The target was a type II toxin-antitoxin system RelE/ParE family toxin from Algoriphagus.

Target sequence: MKYSLQILNSAEIEISDAINYYERKLIGLGQRFLESVERSLSLIAKTPELYAIKKMPFRSCPLKGFPYLIFYAIEGEVIVVYSIFNTAQDPAKWPWNRESN

Starting nanobody, numbered sequentially along the chain: QVQLVESGGGLVQAGASLRLSCAASGSIPISVFSRMGWYRQAPGKQRELVAAIPLKVDLTNYADSVKGRFTISRDRAKNMVYLQMNSLKPEDTAVYYCNFRDLLESLGENSWGQGTQVTVSS

Computed backbone of the complex, before any changes:
Amino acid sequence: MKYSLQILNSAEIEISDAINYYERKLIGLGQRFLESVERSLSLIAKTPELYAIKKMPFRSCPLKGFPYLIFYAIEGEVIVVYSIFNTAQDPAKWPWNRESN
Amino acid sequence: QVQLVESGGGLVQAGASLRLSCAASGSIPISVFSRMGWYRQAPGKQRELVAAIPLKVDLTNYADSVKGRFTISRDRAKNMVYLQMNSLKPEDTAVYYCNFRDLLESLGENSWGQGTQVTVSS
């Protein structure tokens, strides 16, 4: 069974910011970040329950090669990507810890 | 579905420049994984990537054989992608194809234009 993906606008902004950050540090590194995210999301779409629930209903997938987590949830036949989170940030900023904003 | 139309090919002498254009139309669902690009295919050879540009981020990717000579660019308002080809060599002779693709399965897009011939004489 194939799941569809929905990437929240906030998560797309996080991906875009990370890409720009890494590309400024080294030409080509932003591209490698993008490819790593794509590979992880493709795996999540094929096997959405592979990664453990961190806090119901959110699951976290570590991004290979970069200090980021993909936070997502399975919502029916749709996988919703809530955040591509830099692990150096305060855990209070995780999706389920964010108050009104 | 995305429709792509290339233009700007032709016959030129070695050392000359050409600018290829690709007009994109139709339903264009854009994400950080969406990209447009140029591929080329010489007679008897496999189609190879020339240059690619993601649509929501400032990245470009070039084949080693064209770095420093070719520049890919985009006009978001017109849904156009361009390939400026400078210092053309006979080995650049090929049919050039515009491509739209999204790397995520949920969008499933991999669209090609009809191709435009570029011929570089020595």
């Amino acid at each position: 069974m194939k799941y569809s993906l929905q990437i929240l606008n906030s998560a797309e902004i996080e991906i875009s910011d990370a890409i720009n950050y890494y590309e400024r540090k080294l030409i080509g590194l932003g591209q490698r970040f993008l490819e790593s995210v794509e590979r992880s999301l493709s795996l999540i779409a094929k096997t959405p329950e592979l990664y453990a629930i961190k806090k119901m209903p959110f699951r976290s997938c570590p991004l290979k090669g970069f200090p980021y987590l993909i936070f997502y949830a399975i919502e029916g036949e749709v996988i919703v990507v809530y955040s591509i989170f830099n692990t150096a940030q305060d855990p209070a900023k995780w999706p389920w810890n964010r108050e009104s904003n | 579905q995305v429709q792509l139309v290339e233009s700007g090919g032709g016959l030129v002498q070695a050392g000359a420049s050409l600018r290829l254009s690709c007009a994109a139309s139709g339903s264009i669902p854009i994400s950080v994984f969406s990209r447009m690009g140029w591929y080329r295919q010489a007679p008897g050879k496999q189609r190879e990537l020339v240059a690619a540009i993601p649509l929501k981020v400032d990245l470009t990717n070039y084949a080693d054989s064209v770095k420093g000579r070719f520049t890919i660019s985009r006009d978001r308002a017109k849904n156009m992608v361009y390939l400026q080809m400078n210092s053309l060599k006979p080995e650049d002779t090929a049919v050039y194809y515009c491509n739209f693709r999204d790397l995520l399965e949920s969008l499933g897009e991999n669209s090609w234009g009809q191709g435009t011939q570029v011929t570089v004489s020595s």

Every structure and binding outcome described here came from computation, not from measurement.

The first variant, S106L, was predicted to be neutral relative to the starting design, which remained the reference. In the binder's CDR3, S106 made no lasting contact with the target, whereas leucine reached target A45. This small nonpolar contact apparently added too little to matter.

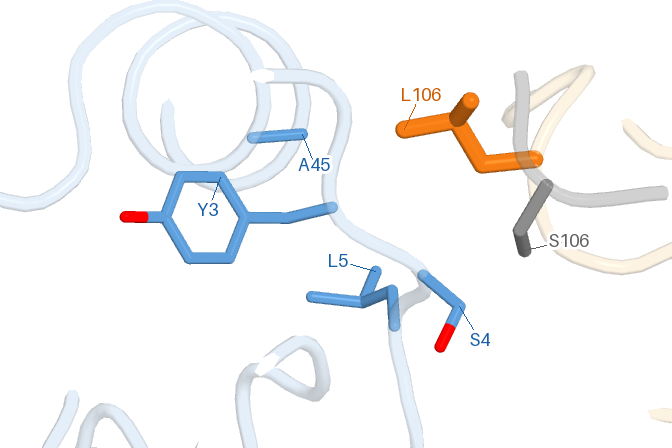
S106L beside target Y3, L5 and A45, with the old side chain in gray, the new one in orange and target residues in blue. In every panel, a dashed line is a polar contact in that particular model; the description keeps to bonds found in a majority of the models.

L104A+E105L also left predicted binding about the same and was not kept. Binder L104 had rested against target L5 and L41, while the shorter alanine only grazed L5. Neither glutamate nor leucine at the neighboring CDR3 position 105 engaged the target. The L104 contacts therefore seemed dispensable, unless the second change offset their loss.

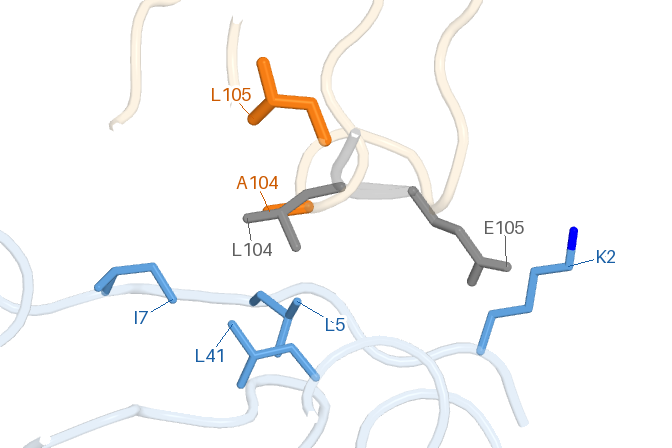
L104A+E105L with target K2, L5, I7 and L41.

V32P+V57N was predicted to destabilize the complex severely. In the reference, V32 in CDR1 lay against target E12 and I15, and V57 in CDR2 against S16 and I19 on the same helix. The variant could not be placed reliably on the target. Proline restricts the backbone and asparagine makes a nonpolar contact polar, so either change could have been responsible.

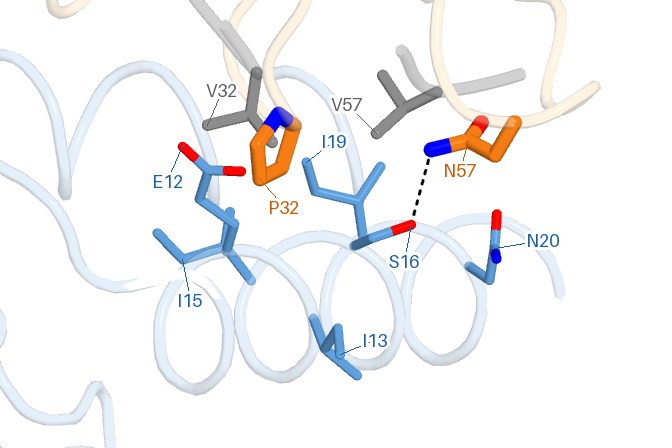
V32P+V57N with target E12, I15, S16 and I19.

F33Q produced a large predicted loss. Binder F33, in CDR1, sat in a mostly hydrophobic patch formed by target I7, L34, V37, E38 and L41. With glutamine there, no dependable binding mode emerged, probably because a flexible polar amide could not replace the ring's broad nonpolar surface.

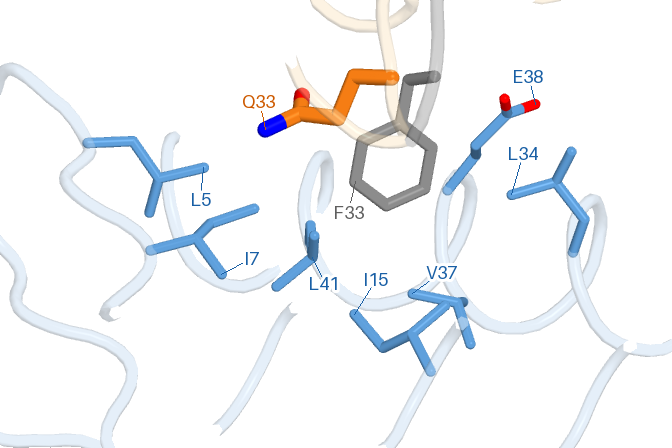
F33Q with target I7, L34, V37, E38 and L41.

Predicted binding was also far weaker with F33W. Tryptophan preserved aromatic character, yet the binder's position on the target became uncertain. The patch around target L34, V37 and L41 thus appeared to select for size and shape as well as hydrophobicity.

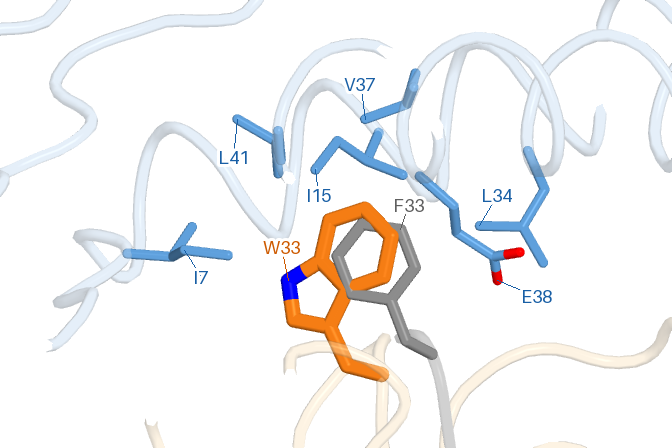
F33W with target I7, I15, L34, V37, E38 and L41.

D58T+L103E was predicted to be neutral, and the starting design stayed the reference. In CDR2, threonine brushed target N20, where D58 had made no regular contact. In CDR3, glutamate lay against target E38 as L103 had, but brought two negative charges together. Any repulsion was evidently small or balanced by the other change.

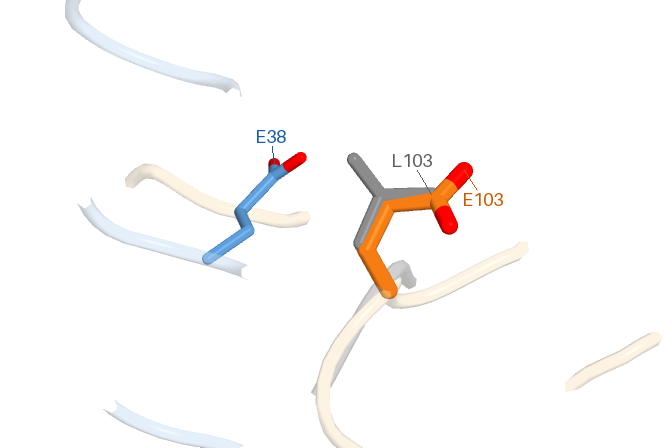
L103E beside target E38.

S31N was predicted to be beneficial and became the new reference. Both serine and asparagine at this CDR1 position made only marginal contact with target E12, so the contacts did not explain the gain.

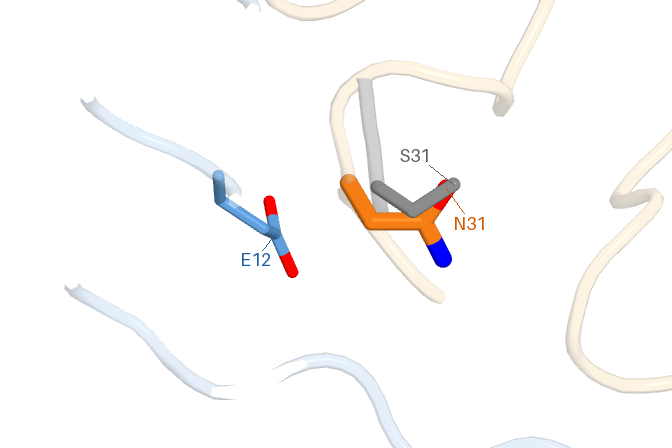
S31N beside target E12.

On that background, F33Y+L59D was predicted to be strongly deleterious. Binder L59, in CDR2, had covered target I19, E23, G30, Q31 and L34, and the variant had no well-defined placement. Aspartate may have been unfavorable next to the acidic E23 and the nonpolar I19, while tyrosine added a hydroxyl to the ring facing the hydrophobic patch. The two effects could not be separated.

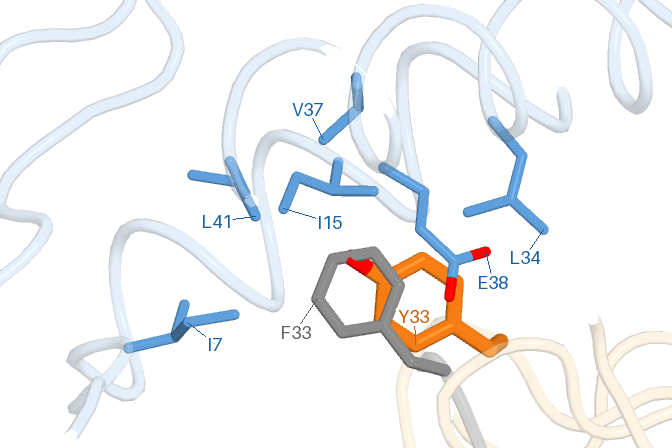
F33Y with target I7, L34, V37, E38 and L41.

F33Y+N61G likewise gave a large predicted loss, again without a trustworthy model of the complex. Binder N61, in CDR2, had only skimmed target Q31, whereas F33 was extensively engaged. The tyrosine shared with the preceding variant was the likelier cause, although it was not tested alone and glycine could have loosened the backbone.

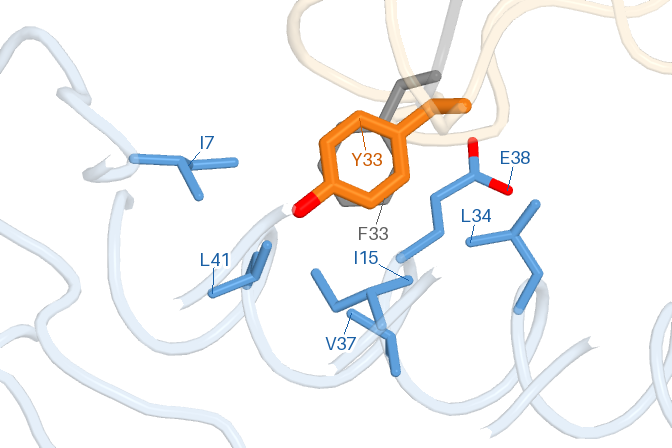
F33Y with target I15, L34, V37 and L41.

L59F+E105I was predicted to stabilize the complex greatly, and both changes were carried forward. Phenylalanine retained contact with target I19, Q31 and L34 but not E23 or G30, and I105, like E105, had no persistent target partner. Elsewhere, binder N61 gained a hydrogen bond to target Q31 and binder L103 reached target L41, while binder F33 and V57 lost target I7 and S16, respectively. This pattern suggested a small shift across the interface. The gain could have come from the new ring, from removing a negative charge from a binder facing several glutamates, or from both.

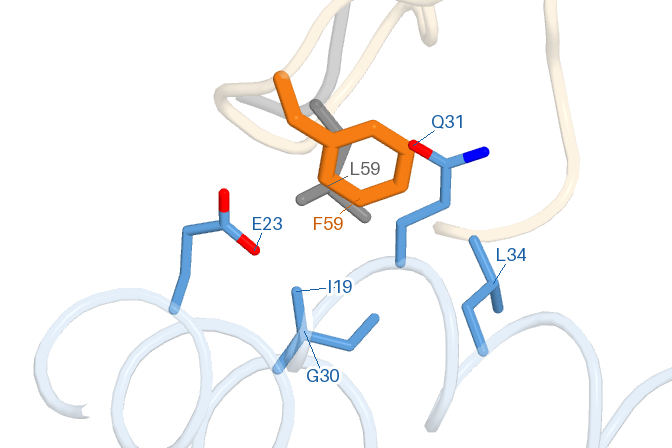
L59F with target I19, E23, G30, Q31 and L34.

V32Q made predicted binding far weaker. In the reference, binder V32 formed a backbone hydrogen bond to target E12 and fitted against E12, I15 and S16. The glutamine variant had no reliable bound arrangement, suggesting that a longer, polar side chain was poorly accommodated so close to the helix.

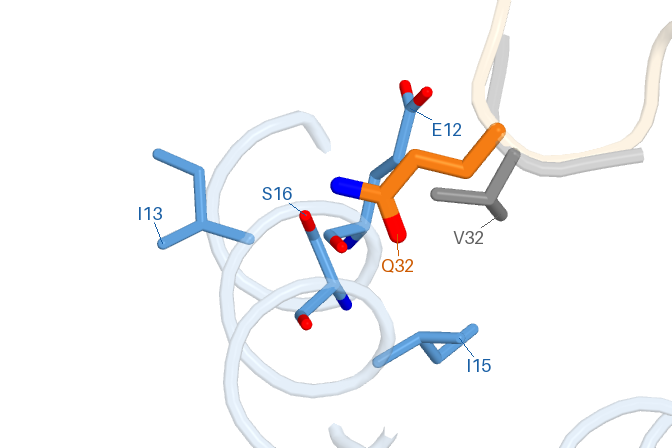
V32Q, laid onto the earlier design's pose, with target E12, I13, I15 and S16.

P54N+F59L yielded a predicted gain and became the reference. In CDR2, N54 lightly touched target L34, whereas proline had made no sustained contact, and the restored L59 met target I19, E23 and Q31. The gain came despite the loss of a salt bridge from binder R35 to target E38, the hydrogen bond from binder N61 to target Q31, and the contact of binder V57 with target I19. Replacing proline may have relaxed the loop, but the contacts offered no clear explanation.

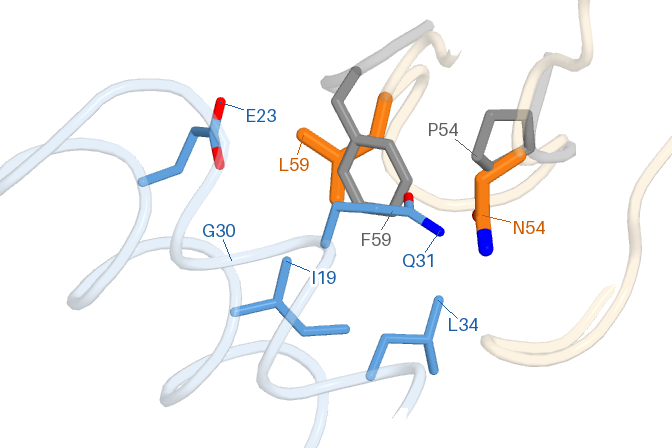
P54N+F59L with target I19, E23, Q31 and L34.

L59I+L107F had no appreciable predicted effect and was not retained. Isoleucine kept leucine's contacts with target I19, E23 and Q31, consistent with their similar size and chemistry, and binder V57 regained I19. In CDR3, L107 had lain against target L5 and A45, while phenylalanine moved to K2, Y3 and S4, apparently trading one set of contacts for a comparable one.

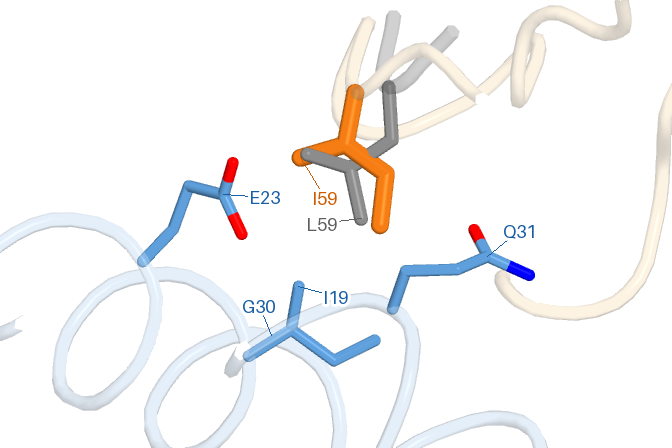
L59I with target I19, E23, G30 and Q31.

F33E+L104M was predicted to be highly deleterious. Binder F33 had contacted target L34, V37, E38 and L41, and binder L104 had contacted the strand residues L5 and I7. No convincing complex was obtained for the variant. Methionine is a fairly conservative replacement for leucine, so a negative charge in the hydrophobic patch, next to target E38, was the more plausible cause, in line with the other F33 variants.

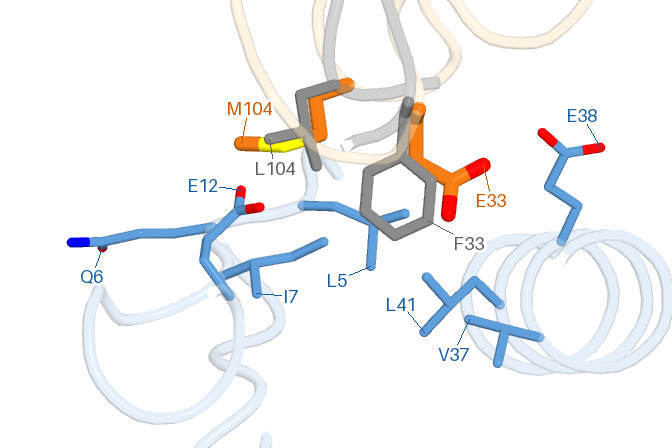
F33E+L104M with target L5, I7, V37, E38 and L41.

K56T was predicted to be neutral, leaving the reference unchanged. Binder K56, in CDR2, had formed a salt bridge with target E12 in the starting design but by now only grazed it, so threonine's lack of contact probably cost little. Binder V57 and L59 picked up target I19 and G30, respectively, while binder V32 lost target S16.

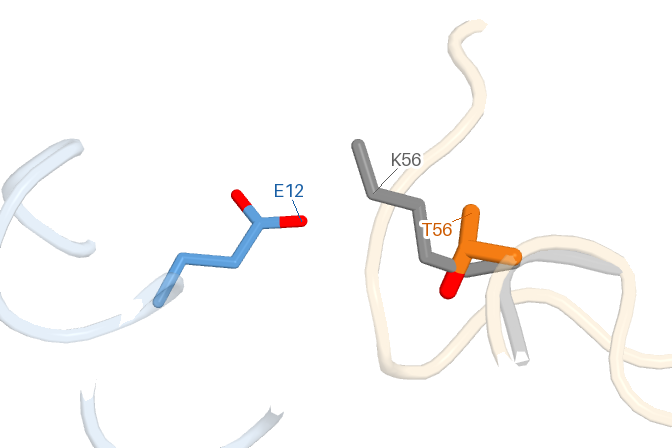
K56T beside target E12.

Predicted binding was weaker with L59F+L103M. Phenylalanine added target G30 and L34 to leucine's contacts, and the salt bridge from binder R35 to target E38 returned. However, methionine kept only target E38 and L41, losing L5, and binder V32 lost target S16. Since L59F had earlier been part of a large predicted gain, the loss might have reflected L103M or the altered loop context with N54. Broader contact at position 59 did not by itself ensure an improvement.

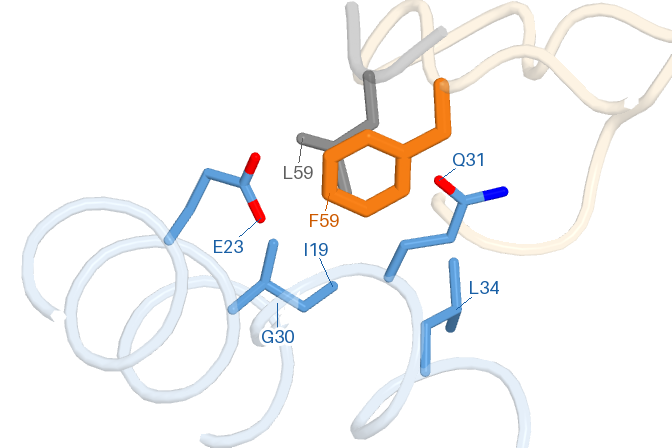
L59F with target I19, E23, G30, Q31 and L34.

V32P+N54Y was predicted to destabilize the complex. Proline still met target E12 and I15 but lost S16 and the backbone hydrogen bond to E12, consistent with its lack of an amide hydrogen. Tyrosine settled against target L34 and hydrogen-bonded to E38, and binder F33 and V57 gained target I15 and I19, respectively. These additions may have been outweighed by the losses at position 32, although neither change was isolated.

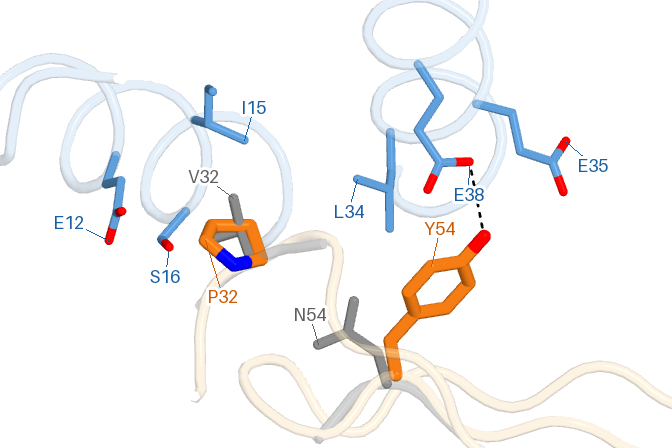
V32P+N54Y with target E12, I15, S16, L34 and E38.

The best design overall carried S31N+P54N+E105I, with position 59 returned to leucine. Its predicted binding was far stronger than that of the starting design, and its interface was modelled with confidence.

Final sequence: QVQLVESGGGLVQAGASLRLSCAASGSIPINVFSRMGWYRQAPGKQRELVAAINLKVDLTNYADSVKGRFTISRDRAKNMVYLQMNSLKPEDTAVYYCNFRDLLISLGENSWGQGTQVTVSS

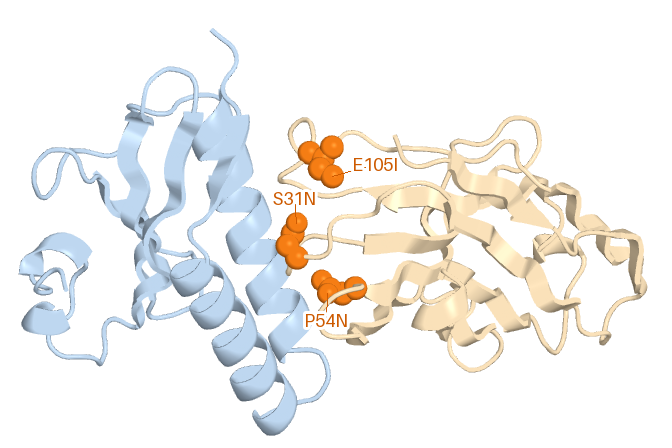
The final complex, with the target in pale blue, the binder in pale orange and the side chains that differ from the start as orange spheres.

Taken together, the predictions favored a binder that covered the target's helices and adjoining strand with well-fitted nonpolar side chains. In CDR1, they favored phenylalanine at position 33, against target L34, V37, E38 and L41, and a compact valine at 32, against target E12, I15 and S16 with its backbone hydrogen bond intact. Binder position 59 suited a hydrophobic residue over target I19, E23 and Q31: leucine served, isoleucine appeared tolerated, and phenylalanine gave mixed results. CDR3 leucines 103, 104 and 107 completed the interface over target L5, I7, E38, L41 and A45 and seemed more tolerant of replacement. The retained N31, N54 and I105 made little or no direct contact, so peripheral positions also mattered, although only S31N was shown to improve the prediction alone. The changes to avoid were any of the tested replacements of F33, even aromatic ones, glutamine or proline at 32 and, less certainly, asparagine at 57 or aspartate at 59.